The target is a bacterial cyclic nucleotide-binding domain-containing protein. The site is largely helical, with some strand and loop, and mixes methionines and other hydrophobic side chains with charged ones.

Target sequence: MSTETADDKADEKTYRKALEVLFQTHGRTIQTKQTVFSEGDPGTEIFFIVSGAVSVYLGKGHSKRALWTLWAGEMFGEMALLDQMPRSASIEAALETRLVALDRKTFNQLIGKYPILAQKVIELMGKRMRKMDTQFKLETGYLKDLPQEQTYQPVNPAPKKPGAIR

Starting binder: NKEEEIEEASKLLKKMFKYLDMLMEILENPKKINPKKIEKLLSDFLKLSKKPKKSFGRFFEFFFFV

Predicted starting complex, target first:
Amino acid sequence: MSTETADDKADEKTYRKALEVLFQTHGRTIQTKQTVFSEGDPGTEIFFIVSGAVSVYLGKGHSKRALWTLWAGEMFGEMALLDQMPRSASIEAALETRLVALDRKTFNQLIGKYPILAQKVIELMGKRMRKMDTQFKLETGYLKDLPQEQTYQPVNPAPKKPGAIR
Amino acid sequence: NKEEEIEEASKLLKKMFKYLDMLMEILENPKKINPKKIEKLLSDFLKLSKKPKKSFGRFFEFFFFV
């Protein structure tokens, strides 16, 4: 299992520096409450949060439900690395937010110079896969002696450490 | 059949973890970083997750590849 090490801290610093550089050429600033994209939109870009925060929503109108907040250093829209996947949620800036927005072609071209971008995407996918594997095993009985007490995995987990805001 | 769908989901998850392991191994060795290989492996990994089976899609809904 990964643990925080000196290499992990250096990777985070490298990542944040890369985002600041890339913001100069691929940056977008989104004002509070402006929509980045809506559920169902064609998904063409992956986004990396340089500063600020975004809220993830499901549903429309009165059924709109906030799921969680993503902070500086996090990313979203990764299905844009495949062809034309409809967005599975809506994203709105929770405060003034600086994003690096990359389409698939640009992301793939940047891997050589900024391999940390691919590393962060893969780390996020790995975390989501491990959560899916755990939930899969829990629901299908693969876990030996299911947890003695009710195990609840909230859809909107507790906020992670705040990233740099502004 | 639910048991068949569970078995297919288990096999797919194992395959996806294998791709992630290969990608992480490459990325942890900067001298072996090959952008075209990473692009291919990442694309193959994401394709595995793109169109899950009906019951398998229920498991993927919690991951929100956004």
């Amino acid at each position: 299992m990964s643990t925080e090490t000196a290499d992990d801290k250096a990777d985070e610093k490298t990542y944040r520096k890369a985002l600041e550089v890339l913001f100069q050429t691929h940056g977008r600033t989104i004002q509070t409450k402006q929509t980045v994209f809506s559920e169902g939109d064609p998904g063409t870009e992956i986004f990396f949060i340089v500063s600020g925060a975004v809220s993830v929503y499901l549903g429309k109108g009165h059924s709109k439900r906030a799921l969680w907040t993503l902070w500086a250093g996090e990313m979203f829209g990764e299905m844009a690395l495949l062809d034309q996947m409809p967005r599975s949620a809506s994203i709105e800036a929770a405060l003034e937010t600086r994003l690096v927005a990359l389409d698939r072609k640009t992301f793939n071209q940047l891997i050589g110079k900024y391999p940390i971008l691919a590393q962060k995407v893969i780390e996020l996918m790995g975390k989501r896969m491990r959560k899916m594997d755990t939930q899969f095993k829990l629901e299908t009985g693969y876990l030996k002696d299911l947890p003695q007490e009710q195990t609840y995995q909230p859809v909107n987990p507790a906020p992670k450490k705040p990233g740099a805001i502004r | 059949n639910k048991e068949e769908e569970i078995e297919e989901a288990s096999k797919l998850l194992k395959k996806m973890f294998k791709y992630l392991d290969m990608l992480m191994e490459i990325l942890e060795n900067p001298k072996k970083i090959n952008p075209k290989k990473i692009e291919k492996l990442l694309s193959d990994f994401l394709k595995l997750s793109k169109k899950p089976k009906k019951s398998f899609g229920r498991f993927f809904e919690f991951f929100f590849f956004v």

All structures and outcomes here come from computation, not experiment. Each variant is compared with the parent, the best design so far. The binder has three helices and 66 residues, so higher residue numbers always belong to the target and lower ones to the binder unless stated otherwise.

## Variant 1

With arginine in place of Phe17 in helix 1, and leucine in place of Glu39, asparagine in place of Leu42 and valine in place of Leu46 in helix 2, the predicted verdict is strongly detrimental. No reliable complex emerges. In the parent, Phe17 lies against Met129, Glu39 hydrogen-bonds to Asn108, Leu42 meets Phe107, and Leu46 touches Leu81, Leu82 and Met125. Making one leucine polar and shortening another may undermine this hydrophobic face, but no single swap can be blamed.

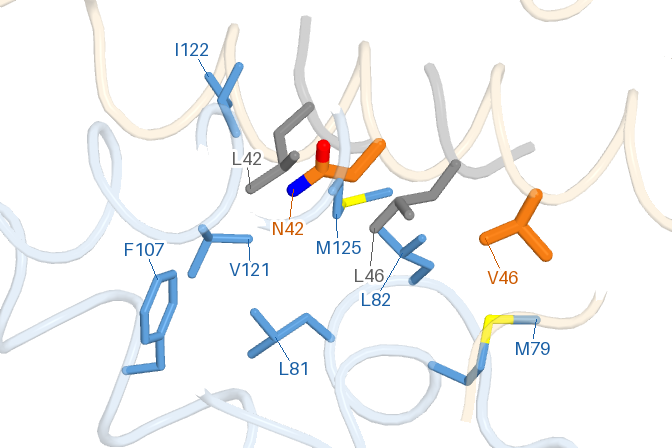
Valine at 46 and asparagine at 42 near Leu81, Leu82, Phe107 and Met125, with old side chains gray, new ones orange and target residues blue. Dashes in these pictures mark polar contacts in a single prediction; the discussion ignores those that don't recur across predictions.

## Variant 2

With tyrosine in place of Ile33, in the loop after helix 1, the predicted grip is tighter. Isoleucine only touches Pro115. Tyrosine keeps that contact and adds a hydrogen bond to the backbone of Ile111, so a ring tipped with a hydroxyl seems to serve both needs. This variant becomes the parent.

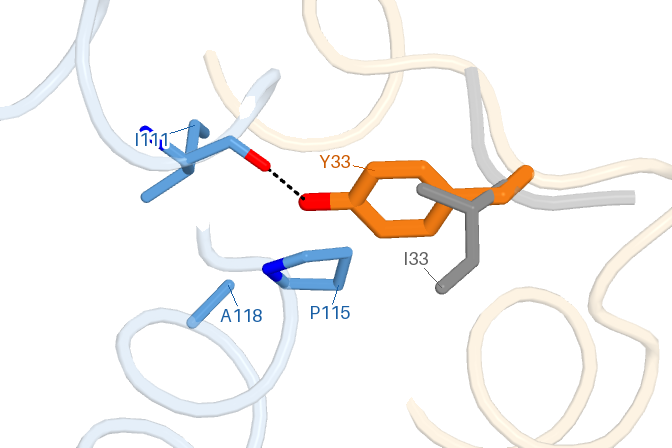
Tyrosine in place of Ile33, with Ile111, Pro115 and Ala118.

## Variant 3

With valine in place of Pro35 in helix 2, the interaction is expected to be essentially unaffected. Proline rests on Ile111 and Gly112, while valine touches only Ile111, which the binder's Ile38 now leaves. These small losses apparently matter little. The parent stays.

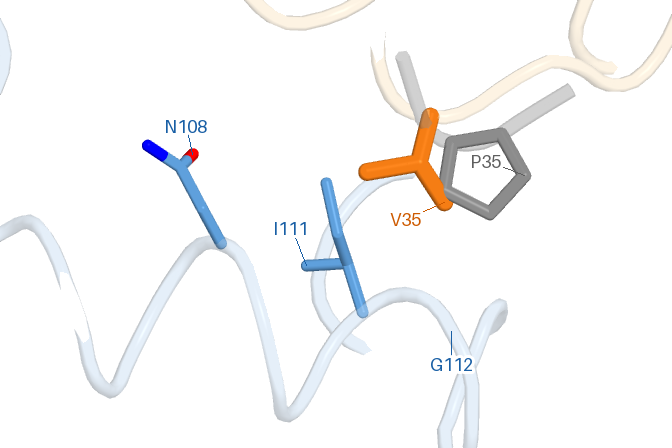
Valine in place of Pro35, with Asn108, Ile111 and Gly112.

## Variant 4

Modelling glutamine in place of Phe45 in helix 2, leucine in place of loop residue Phe56, and aspartate in place of Phe59 and glutamine in place of Glu61 in helix 3 appears to impair binding. Gln45 gives up the ring's contacts with Met125 and Met129. Positions 56 and 59, which contribute little in this parent, hold nothing, while Gln61 reaches Ser88.

The binder shifts, gaining a salt bridge from Lys15 to Asp83 but losing Tyr33's contacts. Removing a ring from the methionines is a plausible cause, though not an isolated one. The swaps are dropped.

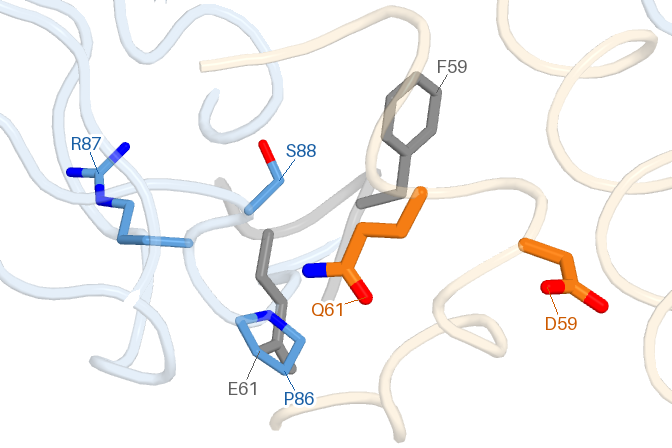
Aspartate at 59 and glutamine at 61 near Pro86, Arg87 and Ser88, with the old binder laid onto the new pose.

## Variant 5

Introducing tyrosine in place of Phe17, isoleucine in place of Leu46, leucine in place of Phe56 and alanine in place of Glu61 lowers the predicted affinity. Tyr17 adds a hydrogen bond to Asp133, Leu56 reaches Phe136, and position 61 stays free. Ile46 keeps most of leucine's neighbours but loses Glu78, and the binder's Ser10 leaves Phe136. Isoleucine branches closer to the backbone and may fit less well, but these mixed changes do not clearly explain the decline. The parent stays.

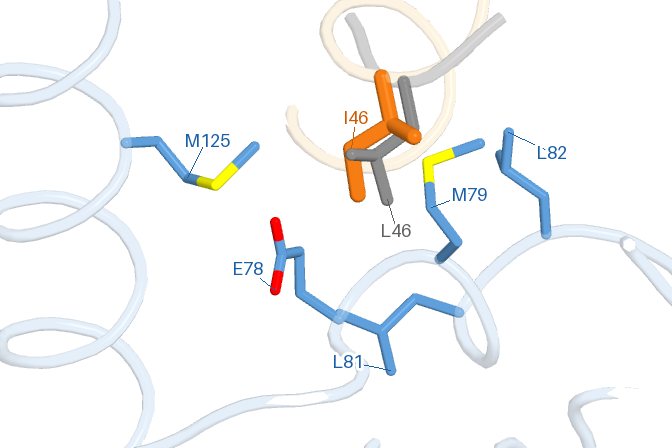
Isoleucine in place of Leu46, with Glu78, Met79, Leu81, Leu82 and Met125.

## Variant 6

For serine in place of Leu46 and asparagine in place of Phe56, the computed verdict is strongly detrimental. The binder finds no dependable placement. Phe56 has no lasting target contact in the parent, whereas Leu46 nestles among Met79, Leu81, Leu82 and Met125. A small polar serine cannot fill that hydrophobic space, making it the likelier culprit. Neither swap is kept.

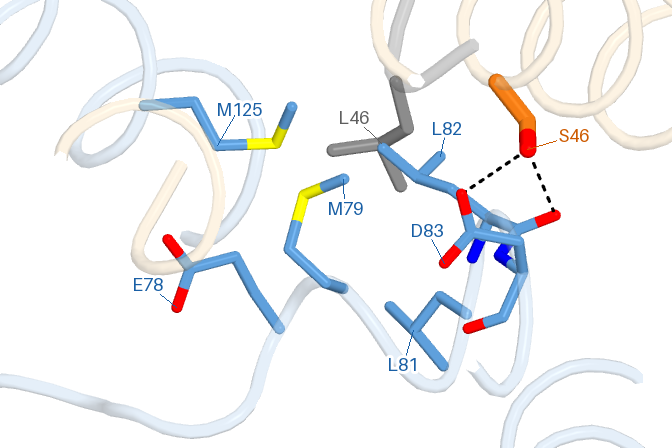
Serine in place of Leu46, with Met79, Leu81, Leu82 and Met125.

## Variant 7

With isoleucine in place of Met16 in helix 1, phenylalanine in place of Lys50 in helix 2, asparagine in place of Phe62 in helix 3 and proline in place of Phe64 in the tail, the modelled grip is looser. Positions 16 and 50 keep their partners. Asn62 trades contact with Leu67 for a hydrogen bond to the target's Arg65, and Pro64 newly meets Arg128 and Met132. Elsewhere, Leu20, Pro35 and Leu46 lose hydrophobic contacts, which may outweigh the gains. The parent stays.

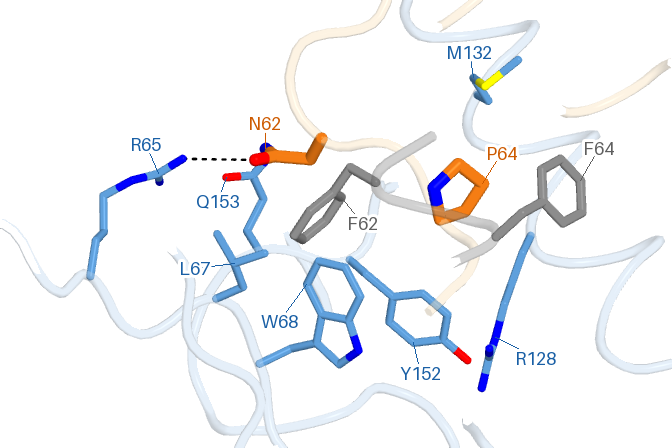
Proline at 64 and asparagine at 62 near the target's Arg65, Leu67, Arg128 and Met132, with the old binder laid onto the new pose.

## Variant 8

With alanine in place of Ser10 in helix 1 and arginine in place of Ser43 in helix 2, the interaction is predicted to be favoured. Alanine, a good helix former, keeps Phe136 and adds Tyr142. Where Ser43 only grazes Leu82, arginine lies along it and forms a salt bridge with Asp83, despite the like charge of nearby Arg104. The binder's Glu7 also pairs with Lys144. Either swap could be responsible, and both enter the new parent.

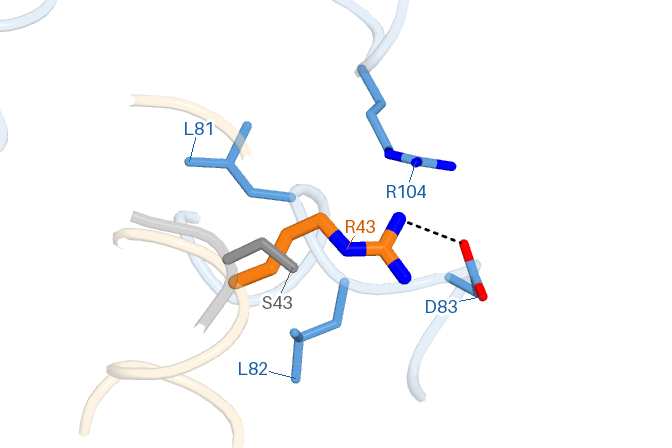
Arginine in place of Ser43, with Leu81, Leu82, Asp83 and Arg104.

## Variant 9

Modelling isoleucine in place of Leu20 in helix 1, leucine in place of Ile38 and glycine in place of Phe45 in helix 2, and methionine in place of Phe62 appears to impair binding severely. No trustworthy complex forms. In the parent, Leu20 touches Met129, Ile38 meets Ile111 and Ala118, and Phe62 meets Trp68. Glycine is the main suspect, since it strips the ring from Met125 and Met129 and tends to destabilise helices. All four swaps are dropped.

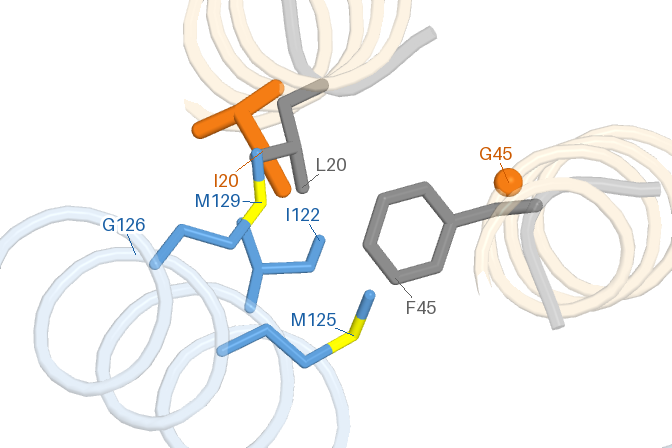
Isoleucine at 20 and glycine at 45, with Ile122, Met125, Gly126 and Met129.

## Variant 10

Introducing glutamate in place of Leu13 and isoleucine in place of Leu23, both in helix 1, lowers the expected affinity. Position 23 still touches Ile122. Glu13, however, abandons Met132 and Phe136 and brings a negative charge beside Asp133. The neighbouring contacts of Glu7 and Ala10 disappear too. Lost packing and charge repulsion probably act together, and the parent stays.

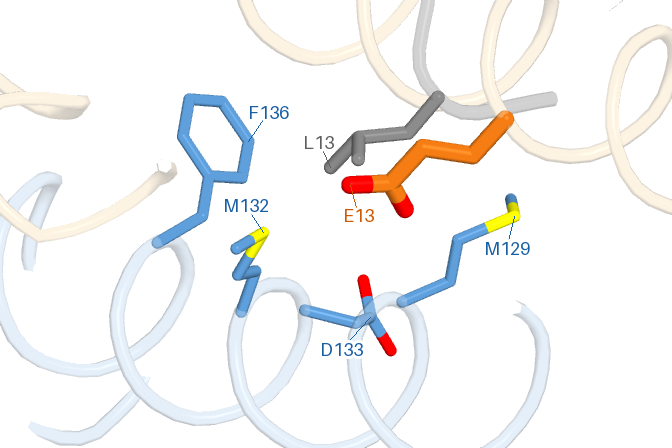
Glutamate in place of Leu13, with Met129, Met132, Asp133 and Phe136.

## Variant 11

For methionine in place of Pro35 and serine in place of Phe59, the predicted verdict is detrimental. Met35 retains Ile111 and Gly112, although Ile38 loses its contacts nearby. In this parent Phe59 lies against Gln135, Phe136 and Glu139, and serine reaches none of them. The missing ring may be the larger cost. Neither swap is kept.

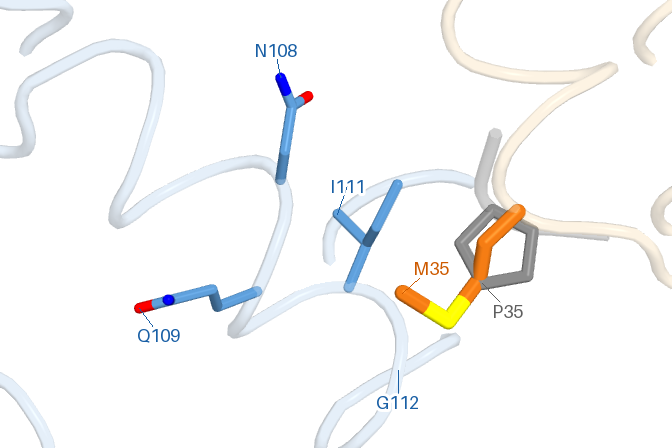
Methionine in place of Pro35, with Asn108, Ile111 and Gly112.

## Variant 12

With asparagine in place of Glu28 in helix 1, the computed grip is about as tight as before. Glutamate merely brushes Ala164 and Ile165, and asparagine makes no lasting contact, so little seems to be at stake. The parent stays.

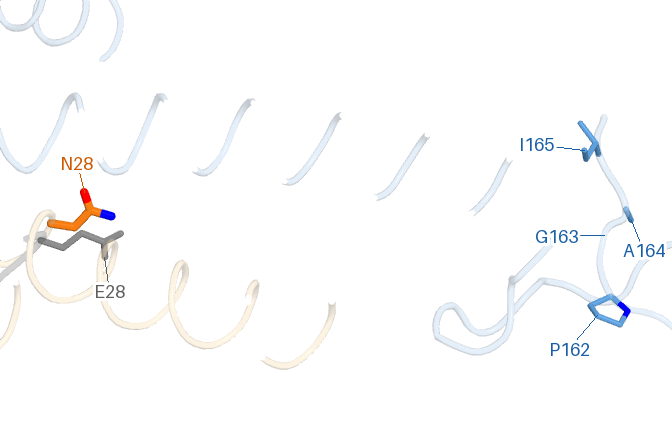
Asparagine in place of Glu28, with Pro162, Gly163, Ala164 and Ile165.

## Variant 13

With phenylalanine in place of Lys14 in helix 1, methionine in place of Leu23, leucine in place of Ile38 and phenylalanine in place of Leu42, the interaction is predicted to be disfavoured. Position 14 stays off the target and Met23 keeps Ile122. Leu38 loses Ile111 and only skims Ala118 and Ile122. Phe42 extends beyond Met125 to neighbours including Leu81, Phe107 and Val121, while the binder's Phe62 and Phe63 lose contacts. More neighbours need not mean a better fit, and the ring may crowd the site. The parent stays.

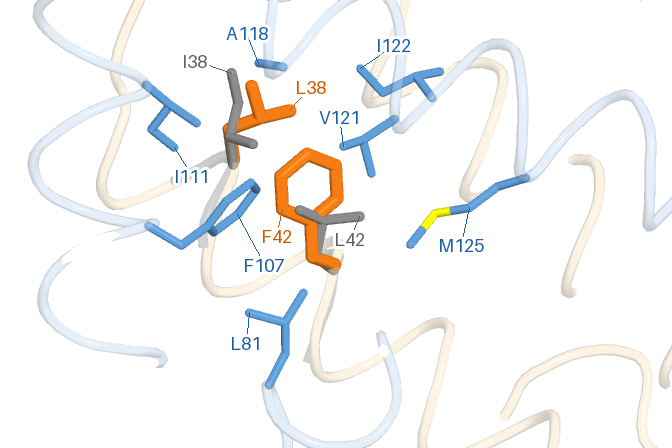
Phenylalanine at 42 and leucine at 38, with Leu81, Phe107, Ile111, Ala118, Val121 and Met125.

## Variant 14

Modelling leucine in place of Glu7 in helix 1 and histidine in place of Phe62 appears to leave binding much the same. Leu7 exchanges the Lys144 salt bridge for contact with Tyr142, and His62 lets go of Trp68. Either those contacts are dispensable or gains and losses cancel. The swaps are not kept.

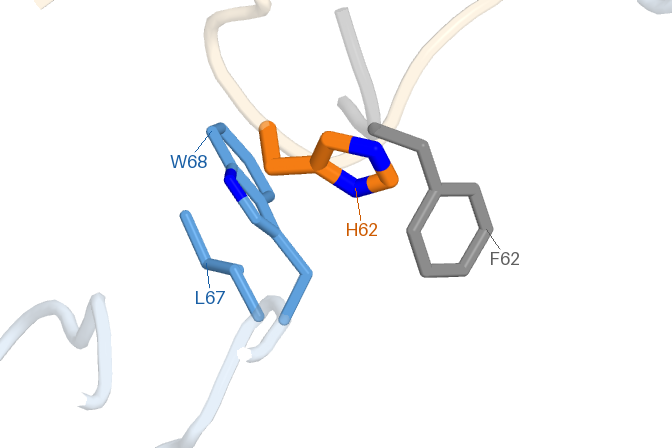
Histidine in place of Phe62 near Leu67 and Trp68, with the old binder laid onto the new pose.

## Variant 15

Introducing arginine in place of Phe17, phenylalanine in place of Met24 in helix 1, asparagine in place of Glu28 and aspartate in place of Glu61 raises the predicted affinity. Arg17 keeps Met129, reaches Leu146 and forms a salt bridge with Asp133, suiting a spot that is both hydrophobic and acidic. Phe24 keeps Ile122 and exchanges Ile165 for Glu123. Asn28 and Asp61 give up only glancing contacts.

Asn28 made no clear difference alone, so Arg17 and Phe24 are the likelier contributors. Arg17 also appeared in variant 1, a reminder that a group's outcome does not judge each member. All four swaps enter the new parent.

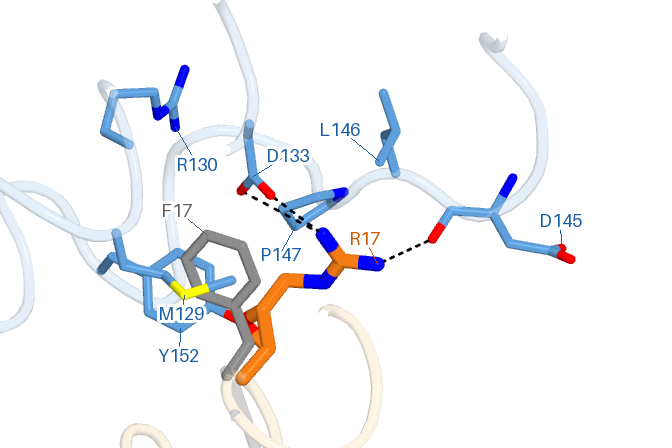
Arginine in place of Phe17, with Met129, Arg130, Asp133 and Leu146.

## Variant 16

For isoleucine in place of Leu27 in helix 1, the predicted verdict is inconsequential. Both side chains touch Gln119 and Ile122, suggesting that either shape fits. The parent stays.

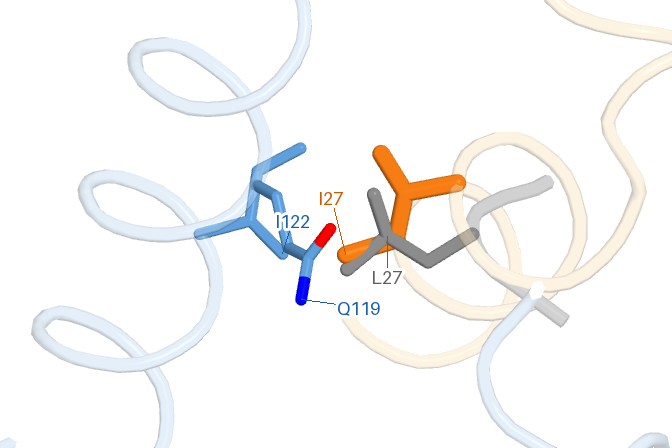
Isoleucine in place of Leu27, with Gln119 and Ile122.

## What the target wants

The best design is variant 15, predicted to bind far better than the start. It carries Ala10, Arg17, Phe24, Asn28, Tyr33, Arg43 and Asp61.

Final binder: NKEEEIEEAAKLLKKMRKYLDMLFEILNNPKKYNPKKIEKLLRDFLKLSKKPKKSFGRFFDFFFFV

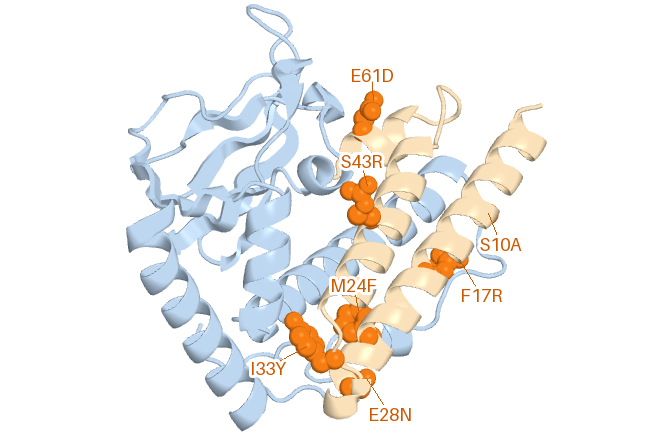
The final complex, with the target pale blue, the binder pale orange and side chains that differ from the start as orange spheres.

The predictions favour a broad hydrophobic face. The binder's Leu13, Met16, Leu20 and Phe45 cover the target's Met125, Met129 and Met132. Ile38, Leu42 and Leu46 follow the surface from Ile111 to Leu82, and Ala10 and Phe59 meet Phe136. In the tail, never varied at these two positions, Phe65 touches Met79 and Met125 while Val66 hydrogen-bonds to the backbone from Gly77 to Met79.

Around that face, the predictions favour side chains that both pack and make a polar bond: tyrosine at 33 for the Ile111 backbone, and arginines at 17 and 43 for Asp133 and Asp83. Only the tyrosine's benefit is shown in isolation. Positions 27, 28 and 35 tolerate modest changes.

The swaps to avoid, judging from combined edits, are an acid at 13, small or polar residues at 45, 46 and 59, and departures from leucine at 42 and 46, where even other hydrophobic side chains appear only in variants predicted to bind less well.